Researcher: The target is a DUF4188 domain-containing protein from Cytophagales, possibly just one domain of it.

Target sequence: MNTAKRVSAIKDKEFVVFLIGMRVNKWWKFGSIMQVGSAMGRMIKELYSKPESGFLGAESWFGRTTIMVQYWESFEKLDAYAKDRNQEHYPAWIDYYKKIKNSGEAIGIWHETYIQKPGTYESVYGNMPSFGLGKFIGTQDSTADYQTAKQRIAK

Starting nanobody, numbered sequentially: EVQLVESGGGLVQPGGSLRLSCAASGRTFTTINAGWYRQAPGKGRELVAGIFTGIDKTGYADSVKGRFTISRDNAKNTLYLQMNSLRPEDTAVYYCAFNIKLIDPGVSLFDVYWGQGTLVTVSS

Predicted starting complex, target first:
């Protein structure tokens, strides 16, 4: 890591940010919790093994409410993955949704999707390892960077 | 990769005790959750006990509550199952499973790893 410089994600890209996760509402349903963990792991391993999928990578944090931040090349590729009805595999959240139906409110699920174009985003990484958006789409030197988020997003 | 090694199985009389251990080694990781499963002859694999680190809770199947205790040594990356008041119906191959996040310089992966199993036989 270069502590004398700041970097930003490159500014000329289109991409999708997909936030997905779950909340443990009833912790005593631990079988379901273990199954969700397995399903999410299987999904991410599969996506990294298929460069044509459009999946760029993910960062994740685990707690009572879990969040995974996924970066995708396009909404079309994300949507195609989510709708894949091939009998040989399911997206992990669809399979798990069916399994938790009998558990009622034990596991909450959530997701949010944001489509980004050049001019709609900004980022700064100071004293960071390779991380987040910049890790997956690339970075550029921002040593002469603008002071405010408004200035950075306009560039 | 990550490797899981179970130990502590064996033959024990009804009412006896055994302590199973599961040591995780290999790549650097953080544990999301971990548990013990068992599979009796002719039956499916069932979850016996689990530790959920994100919510700091443990859970047990009804058939083992009060008799089995799951615990973990974070410094040794080792999961334990203390089995007391054993019954013939506890006879099974016991497997540990870890749901982990691998700590890599490139990408973060998470997956479930299984041990090879250790046989517990409860018989006179």
């Amino acid at each position: 890591m270069n502590t004398a410089k700041r970097v930003s994600a490159i500014k000329d890209k289109e991409f999708v940010v997909f936030l997905i996760g779950m909340r443990v509402n009833k912790w005593w349903k631990f079988g379901s919790i273990m199954q969700v963990g397995s399903a999410m792991g299987r999904m991410i391993k599969e996506l990294y093994s298929k460069p044509e999928s459009g999946f760029l990578g993910a960062e994740s944090w685990f707690g009572r409410t879990t969040i995974m931040v996924q970066y995708w090349e396009s909404f079309e590729k994300l949507d195609a993955y989510a709708k894949d009805r091939n009998q040989e595999h399911y997206p992990a959240w669809i399979d798990y949704y069916k399994k938790i139906k009998n558990s009622g409110e034990a596991i909450g699920i959530w997701h949010e999707t944001y489509i980004q174009k050049p001019g709609t985003y900004e980022s700064v990484y100071g004293n960071m390892p390779s991380f987040g958006l910049g890790k997956f789409i690339g970075t550029q030197d921002s040593t002469a960077d603008y002071q405010t988020a408004k200035q950075r997003i306009a560039k | 990769e990550v490797q899981l090694v179970e130990s502590g199985g064996g033959l024990v009389q009804p009412g006896g005790s055994l302590r199973l251990s599961c040591a995780a080694s290999g790549r650097t990781f953080t544990t999301i959750n971990a548990g013990w499963y068992r599979q009796a002859p002719g039956k499916g694999r069932e979850l016996v006990a689990g530790i959920f680190t994100g919510i700091d809770k443990t859970g047990y199947a009804d058939s083992v509550k009060g008799r089995f205790t799951i615990s973990r040594d974070n410094a040794k990356n080792t999961l334990y199952l203390q089995m007391n008041s054993l019954r013939p119906e506890d006879t099974a191959v016991y497997y540990c499973a870890f749901n982990i996040k691998l700590i890599d310089p490139g990408v973060s992966l998470f997956d479930v790893y299984w041990g090879q199993g250790t046989l517990v036989t409860v018989s006179s």

Modeller: Every structure and every effect on binding here is computed by a model rather than measured.

Researcher: In the binder's CDR3, Asn99 grazes target Gly37 and Ser38, and Val107 rests on target Tyr48. Assess whether p.Asn99Leu + p.Val107Lys damages binding.

Modeller: It doesn't; predicted binding improves, and this mutant becomes the running best. Leu99 lies against target Met34 and Gly37, while Lys107 keeps the Tyr48 contact. Binder Gly106 loses its backbone hydrogen bond to target Lys135, and binder Phe110 leaves target Ile44. Leucine plausibly fills the space over the helix at Gly37, which has no side chain, but neither swap can be credited alone.

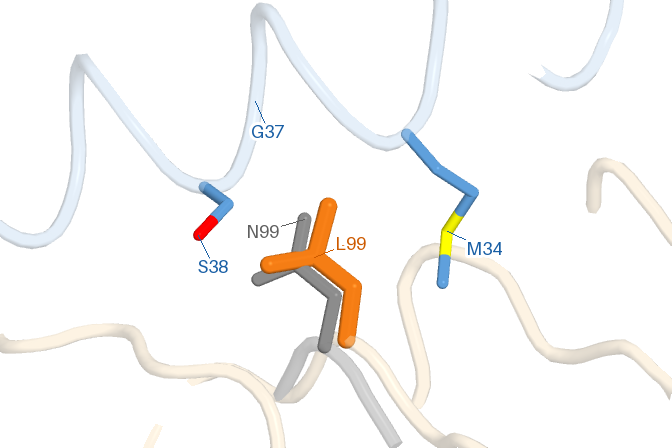
The p.Asn99Leu swap beside target Met34, Gly37 and Ser38, with the old side chain gray, the new one orange and target residues blue. The close-ups each come from a single predicted structure, whose polar contacts are dashed; the description keeps to bonds found in a majority of the models.

Researcher: CDR3 Pro105 just brushes target Lys135. Say what p.Pro105Val does to the interaction.

Modeller: Nothing notable; the predicted interaction holds, and the running best stays. Val105 makes no lasting target contact, although binder Gly106 regains its bond to Lys135. The proline ring seems dispensable here.

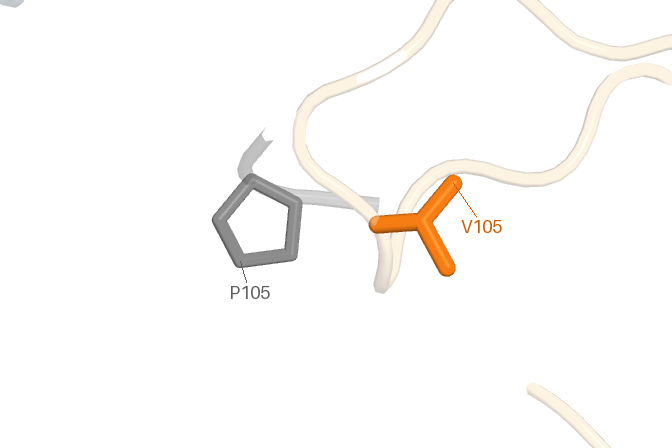
The p.Pro105Val swap, with the old binder laid onto the new pose and no target residue close enough to draw.

Researcher: CDR2 Gly54 skims target Phe62, Gly63 and Arg64. Would p.Gly54Pro bind less well than the running best?

Modeller: No, it is predicted to bind better, and the swap is kept. Pro54 sits against target Gly63. Binder Asn33 gains a hydrogen bond to the target's Phe30 backbone and contact with its Ile33, and binder Phe52 reaches target Arg64. Proline restricts the backbone, so it may hold CDR2 in a shape that seats its neighbours.

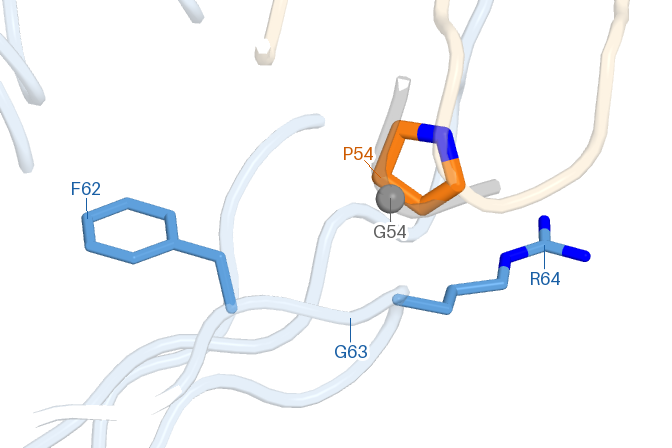
The p.Gly54Pro swap beside target Phe62, Gly63 and Arg64.

Researcher: CDR3 Leu102 has no consistent contact with the target. Hypothetically, would p.Leu102Tyr make binding worse or better?

Modeller: Better, by prediction, so it joins the running best. Tyr102 has no consistent contact either, and binder Leu99 loses one with target Ile33. The contacts don't explain this gain.

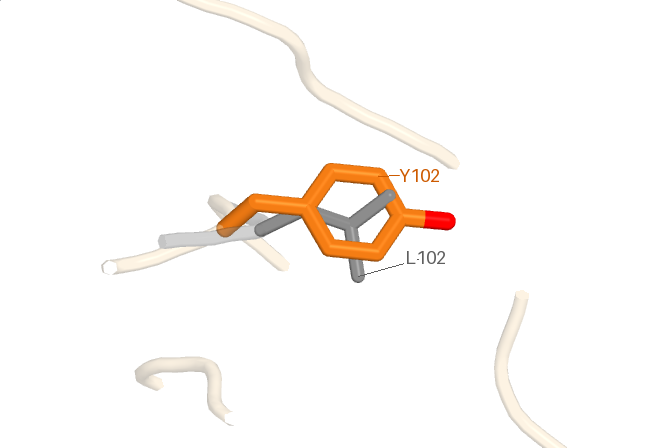
The p.Leu102Tyr swap, with no target residue close enough to draw.

Researcher: CDR2 Phe52 nestles among target Val24, Trp27, Phe30, Ile33 and Arg64. Estimate whether p.Phe52Leu improves, impairs or maintains binding.

Modeller: It likely impairs predicted binding severely, so Phe52 stays. Leu52 loses Trp27 and Arg64, as does binder Ile55, and binder Pro54 comes off target Gly63. Binder Leu99 picks up target Met34. Leucine is still hydrophobic, so the ring's size and flat face probably matter for filling this aromatic patch and supporting CDR2.

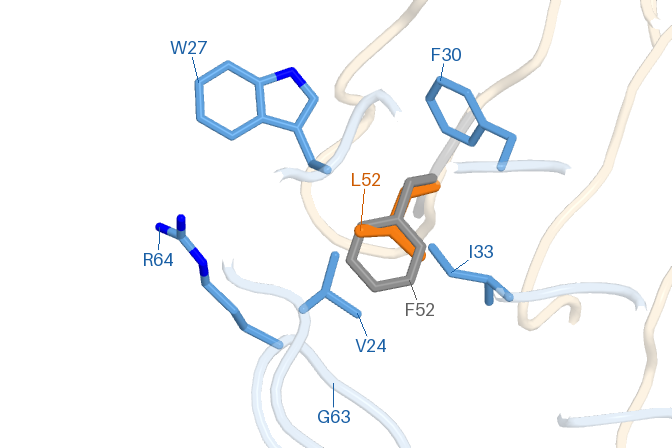
The p.Phe52Leu swap among target Val24, Trp27, Phe30, Ile33, Gly63 and Arg64.

Researcher: CDR2 Thr58 lightly touches target Trp27 and Phe30. Assess whether p.Thr58Ser damages binding.

Modeller: It doesn't; predicted binding is stable, and the running best is unchanged. Ser58 makes the same light contacts, and binder Leu99 adds target Met34. Threonine's extra methyl apparently contributes little.

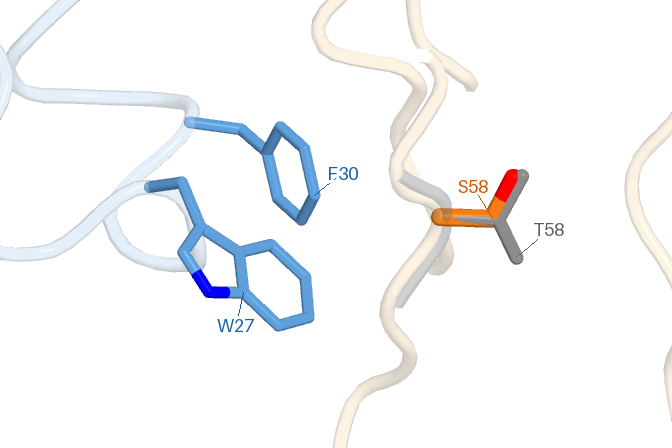
The p.Thr58Ser swap near target Trp27 and Phe30.

Researcher: CDR1 Ala34 makes no regular target contact. In CDR3, Lys101 hydrogen-bonds to the target's Ser60 backbone and leans on its Phe62, while Phe110 covers target Met40, Gly41, Ser60, Phe62 and Met68. Say what p.Ala34Met + p.Lys101Gln + p.Phe110Leu does to the interaction.

Modeller: It tightens the predicted interaction, and all three swaps carry forward. Binder Met34 stays off the interface, Gln101 keeps Phe62 without the hydrogen bond, and Leu110 meets target Gly37, Met40 and Phe62. Binder Ser108 gives up target Ala58, Glu59 and its bond to Ser60, while binder Asn33 gains target Met34 and binder Pro54 gains target Arg64. The smaller leucine may let the binder settle differently, but no swap is isolated.

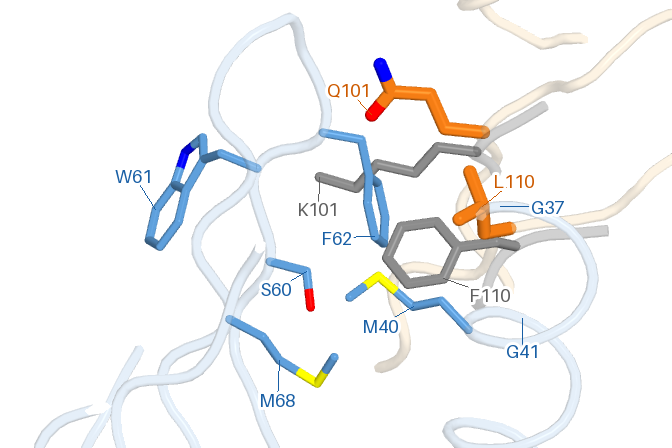
The p.Phe110Leu and p.Lys101Gln swaps with target Gly37, Met40, Gly41, Ser60, Trp61, Phe62 and Met68.

Researcher: Binder Thr58 still brushes target Trp27 and Phe30, and CDR3 Ser108 grazes target Ile44, Ser60 and Phe62. Would p.Thr58Ser + p.Ser108Gly bind less well than the running best?

Modeller: Yes, less well in the prediction, so neither is kept. Ser58 touches the same residues, while Gly108 no longer reaches Ser60. Since p.Thr58Ser was neutral earlier, suspicion falls on glycine, which removes a hydroxyl and may make CDR3 floppier.

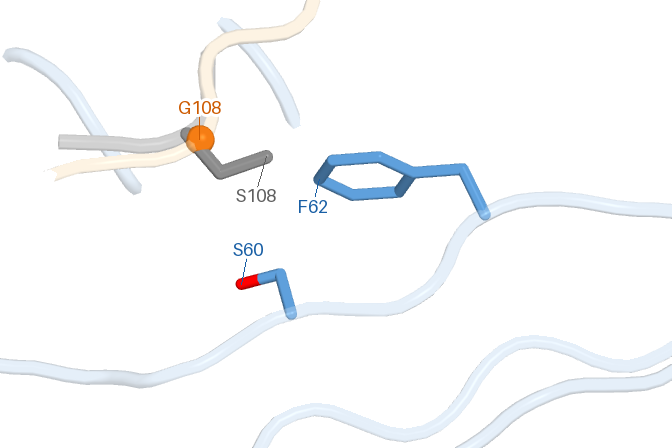
The p.Ser108Gly swap near target Ser60 and Phe62.

Researcher: Binder Phe52 occupies the patch around target Trp27 and Phe30, and binder Pro54 rests on target Gly63 and Arg64. Hypothetically, would p.Phe52Gln + p.Pro54Gln make binding worse or better?

Modeller: Far worse, as modelled, and the running best stands. Gln52 hydrogen-bonds to the Trp27 backbone but loses target Val24 and Arg64, and Gln54 trades Arg64 for target Phe62. Binder Asn33 loses its bond to Phe30 and its contact with target Ile33, though binder Leu109 and Leu110 gain target Tyr48 and Gly41, respectively. New contacts probably cannot replace the aromatic ring and the rigid proline, but the blame can't be divided.

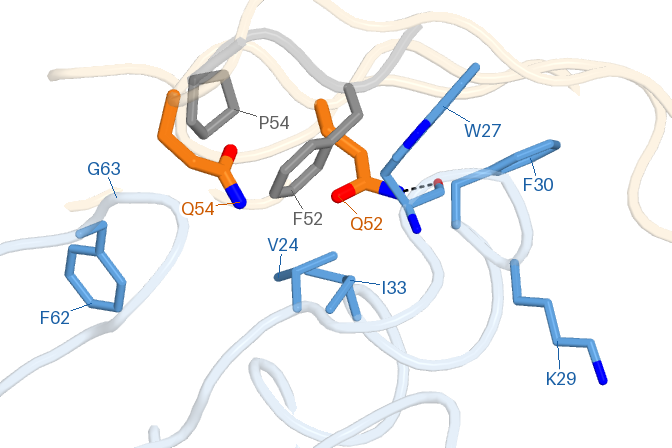
The p.Phe52Gln and p.Pro54Gln swaps with target Val24, Trp27, Lys29, Phe30, Ile33, Phe62 and Gly63.

Researcher: CDR1 Asn33 bonds to the target's Phe30 backbone and contacts its Ile33 and Met34, while binder Gln101 leans on target Phe62. Estimate whether p.Asn33Val + p.Gln101Phe improves, impairs or maintains binding.

Modeller: It likely impairs binding, by prediction, and both swaps are dropped. Val33 touches the same residues without the hydrogen bond, Phe101 stays on Phe62, and binder Gly106 loses its bond to target Lys135. Valine may leave the Phe30 backbone without a polar partner, though Phe101 could also be responsible.

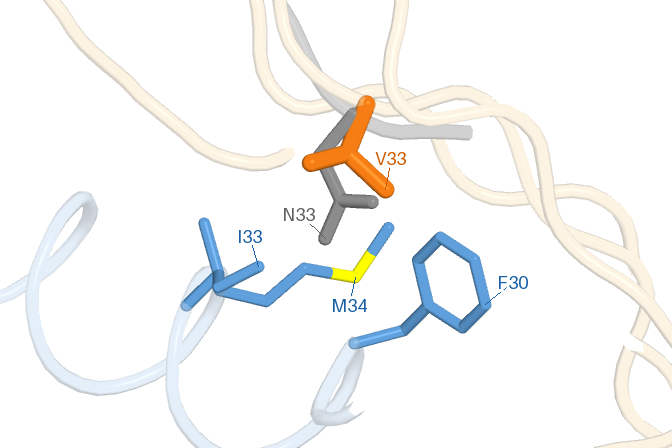
The p.Asn33Val swap beside target Phe30, Ile33 and Met34.

Researcher: Binder Thr58 remains at the edge of target Trp27 and Phe30. Assess whether p.Thr58Ser alone damages binding in the current running best.

Modeller: It doesn't; predicted binding is stable, and Thr58 stays. Serine keeps the same faint contacts. That points to p.Ser108Gly as the cause of the earlier pair's loss.

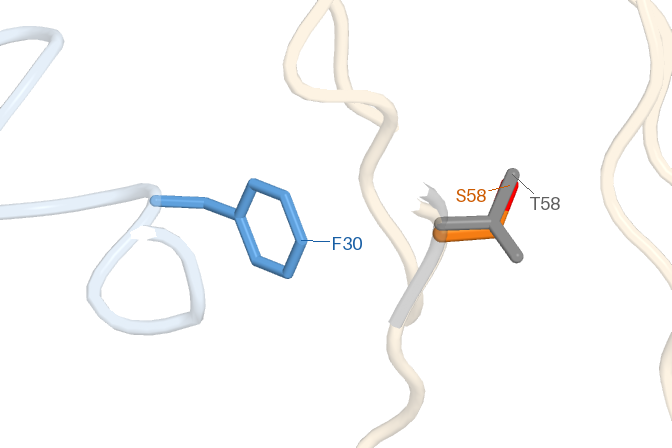
The p.Thr58Ser swap near target Phe30.

Researcher: CDR1 Thr30 makes no lasting target contact. Say what p.Thr30Ile does to the interaction.

Modeller: It loosens the predicted interaction, so it is not kept. Ile30 makes no lasting contact either, leaving the loss unexplained by the interface.

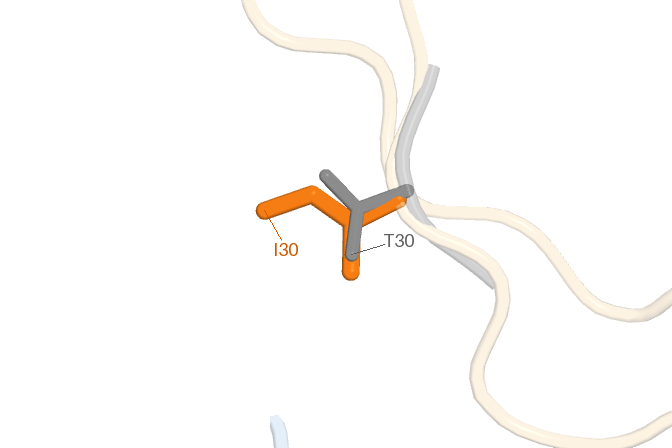
The p.Thr30Ile swap, with no target residue close enough to draw.

Researcher: Binder Leu99 lies over target Gly37. Would p.Leu99Ala bind less well than the running best?

Modeller: Yes, it is expected to bind far less well, and Leu99 stays. Ala99 contacts target Met34 instead of Gly37. Binder Asn33 loses its bond to target Phe30, while binder Ser108 gains one to the target's Ser60 backbone. Alanine is probably too short to fill the space over Gly37.

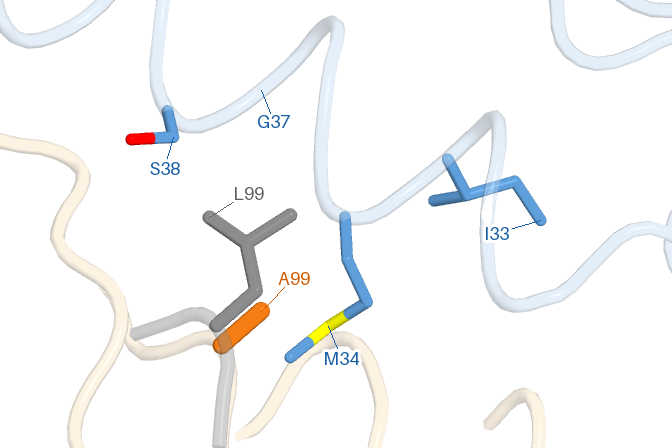
The p.Leu99Ala swap beside target Ile33, Met34, Gly37 and Ser38.

Researcher: Binder Ser108 skims target Ile44, Ser60 and Phe62. Hypothetically, would p.Ser108Tyr make binding worse or better?

Modeller: Worse, in the prediction, so serine stays. Tyr108 only brushes target Ile44, Glu59 and Ser60, adding bulk without firm packing. With glycine also disfavored, this spot seems to suit a small side chain.

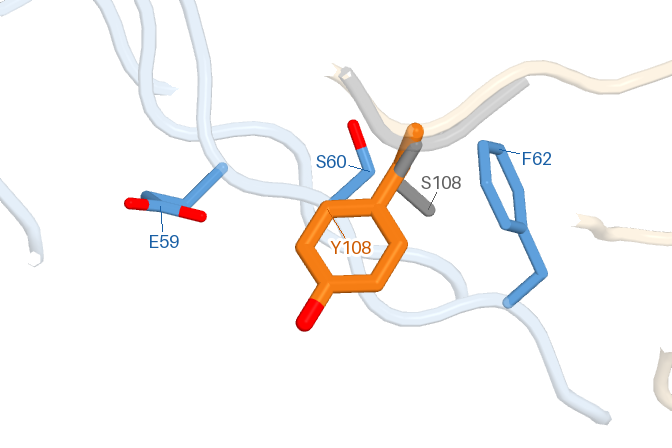
The p.Ser108Tyr swap near target Glu59, Ser60 and Phe62.

Researcher: CDR2 Ile55 presses on target Trp27 and Arg64. In CDR3, Ala97 grazes target Met34 and Tyr102 now grazes target Lys45. Estimate whether p.Ile55Val + p.Ala97Gly + p.Tyr102Leu improves, impairs or maintains binding.

Modeller: It likely impairs predicted binding severely, and none is kept. The mutant has no reliable modelled position on the target, so its contacts can't be read. Valine shortens a packing side chain, glycine adds flexibility and leucine undoes an earlier gain; any could contribute.

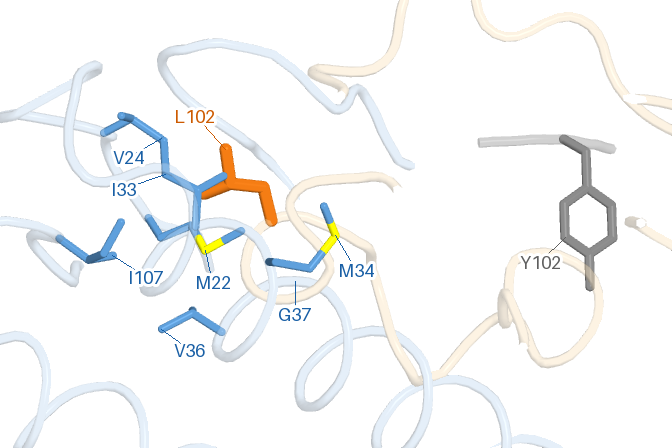
The p.Tyr102Leu swap, with the mutant laid onto the earlier design's pose near target Met22, Val24, Ile33, Met34, Val36, Gly37 and Ile107.

Researcher: Binder Leu99 still covers target Gly37. Assess whether p.Leu99Gln damages binding.

Modeller: It does; predicted binding suffers, and leucine stays. Gln99 leaves Gly37 to contact target Met34 and hydrogen-bond to its backbone. Binder Tyr37 gains target Met34 and binder Leu109 gains target Phe62, but binder Asn33 loses target Phe30, Ile33 and Met34. Together with the alanine result, this suggests the site needs both reach and nonpolar character.

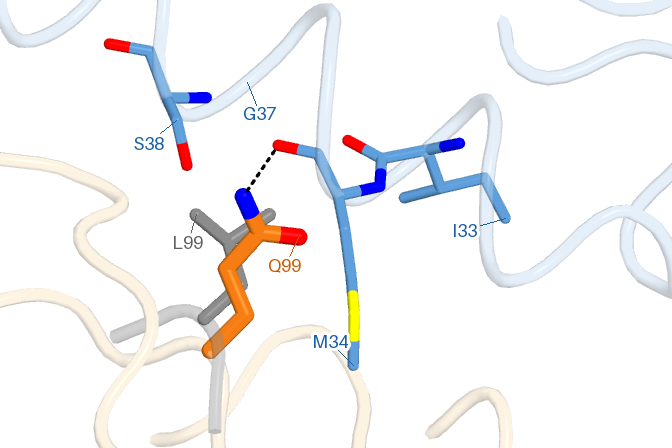
The p.Leu99Gln swap beside target Ile33, Met34, Gly37 and Ser38.

Researcher: Which design is best overall?

Modeller: The one carrying p.Ala34Met + p.Gly54Pro + p.Asn99Leu + p.Lys101Gln + p.Leu102Tyr + p.Val107Lys + p.Phe110Leu. It is predicted to bind far better than the start, with a confidently modelled interface.

Final sequence: EVQLVESGGGLVQPGGSLRLSCAASGRTFTTINMGWYRQAPGKGRELVAGIFTPIDKTGYADSVKGRFTISRDNAKNTLYLQMNSLRPEDTAVYYCAFLIQYIDPGKSLLDVYWGQGTLVTVSS

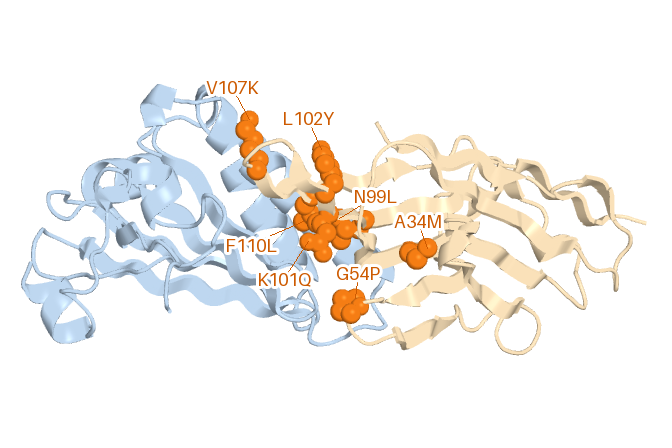
The whole final complex, with the target pale blue, the binder pale orange and side chains that differ from the start as orange spheres.

Researcher: What does this target want from a binder?

Modeller: The predictions favor a hydrophobic core with well-placed polar contacts. In CDR2, they favor aromatic Phe52 against target Val24, Trp27, Phe30 and Ile33, with rigid Pro54 and nonpolar Ile55 by target Arg64. In CDR3, they favor Leu99 over target Gly37, with Leu110 alongside on target Met40 and Phe62.

Binder Asn33 supplies a hydrogen bond to the target's Phe30 backbone, a bond lost in several mutants predicted to be weaker. Binder Asp111 forms a salt bridge with target Lys45, though no swap probes it. Tyr102 and Thr30 are favored for reasons the contacts don't show, while binder positions 58 and 105 tolerate the modest swaps tried.

The predictions argue against removing the ring at binder position 52, shrinking position 99 or making it polar, and putting glycine or a bulky ring at 108. They also warn against trading snug nonpolar packing for a new hydrogen bond.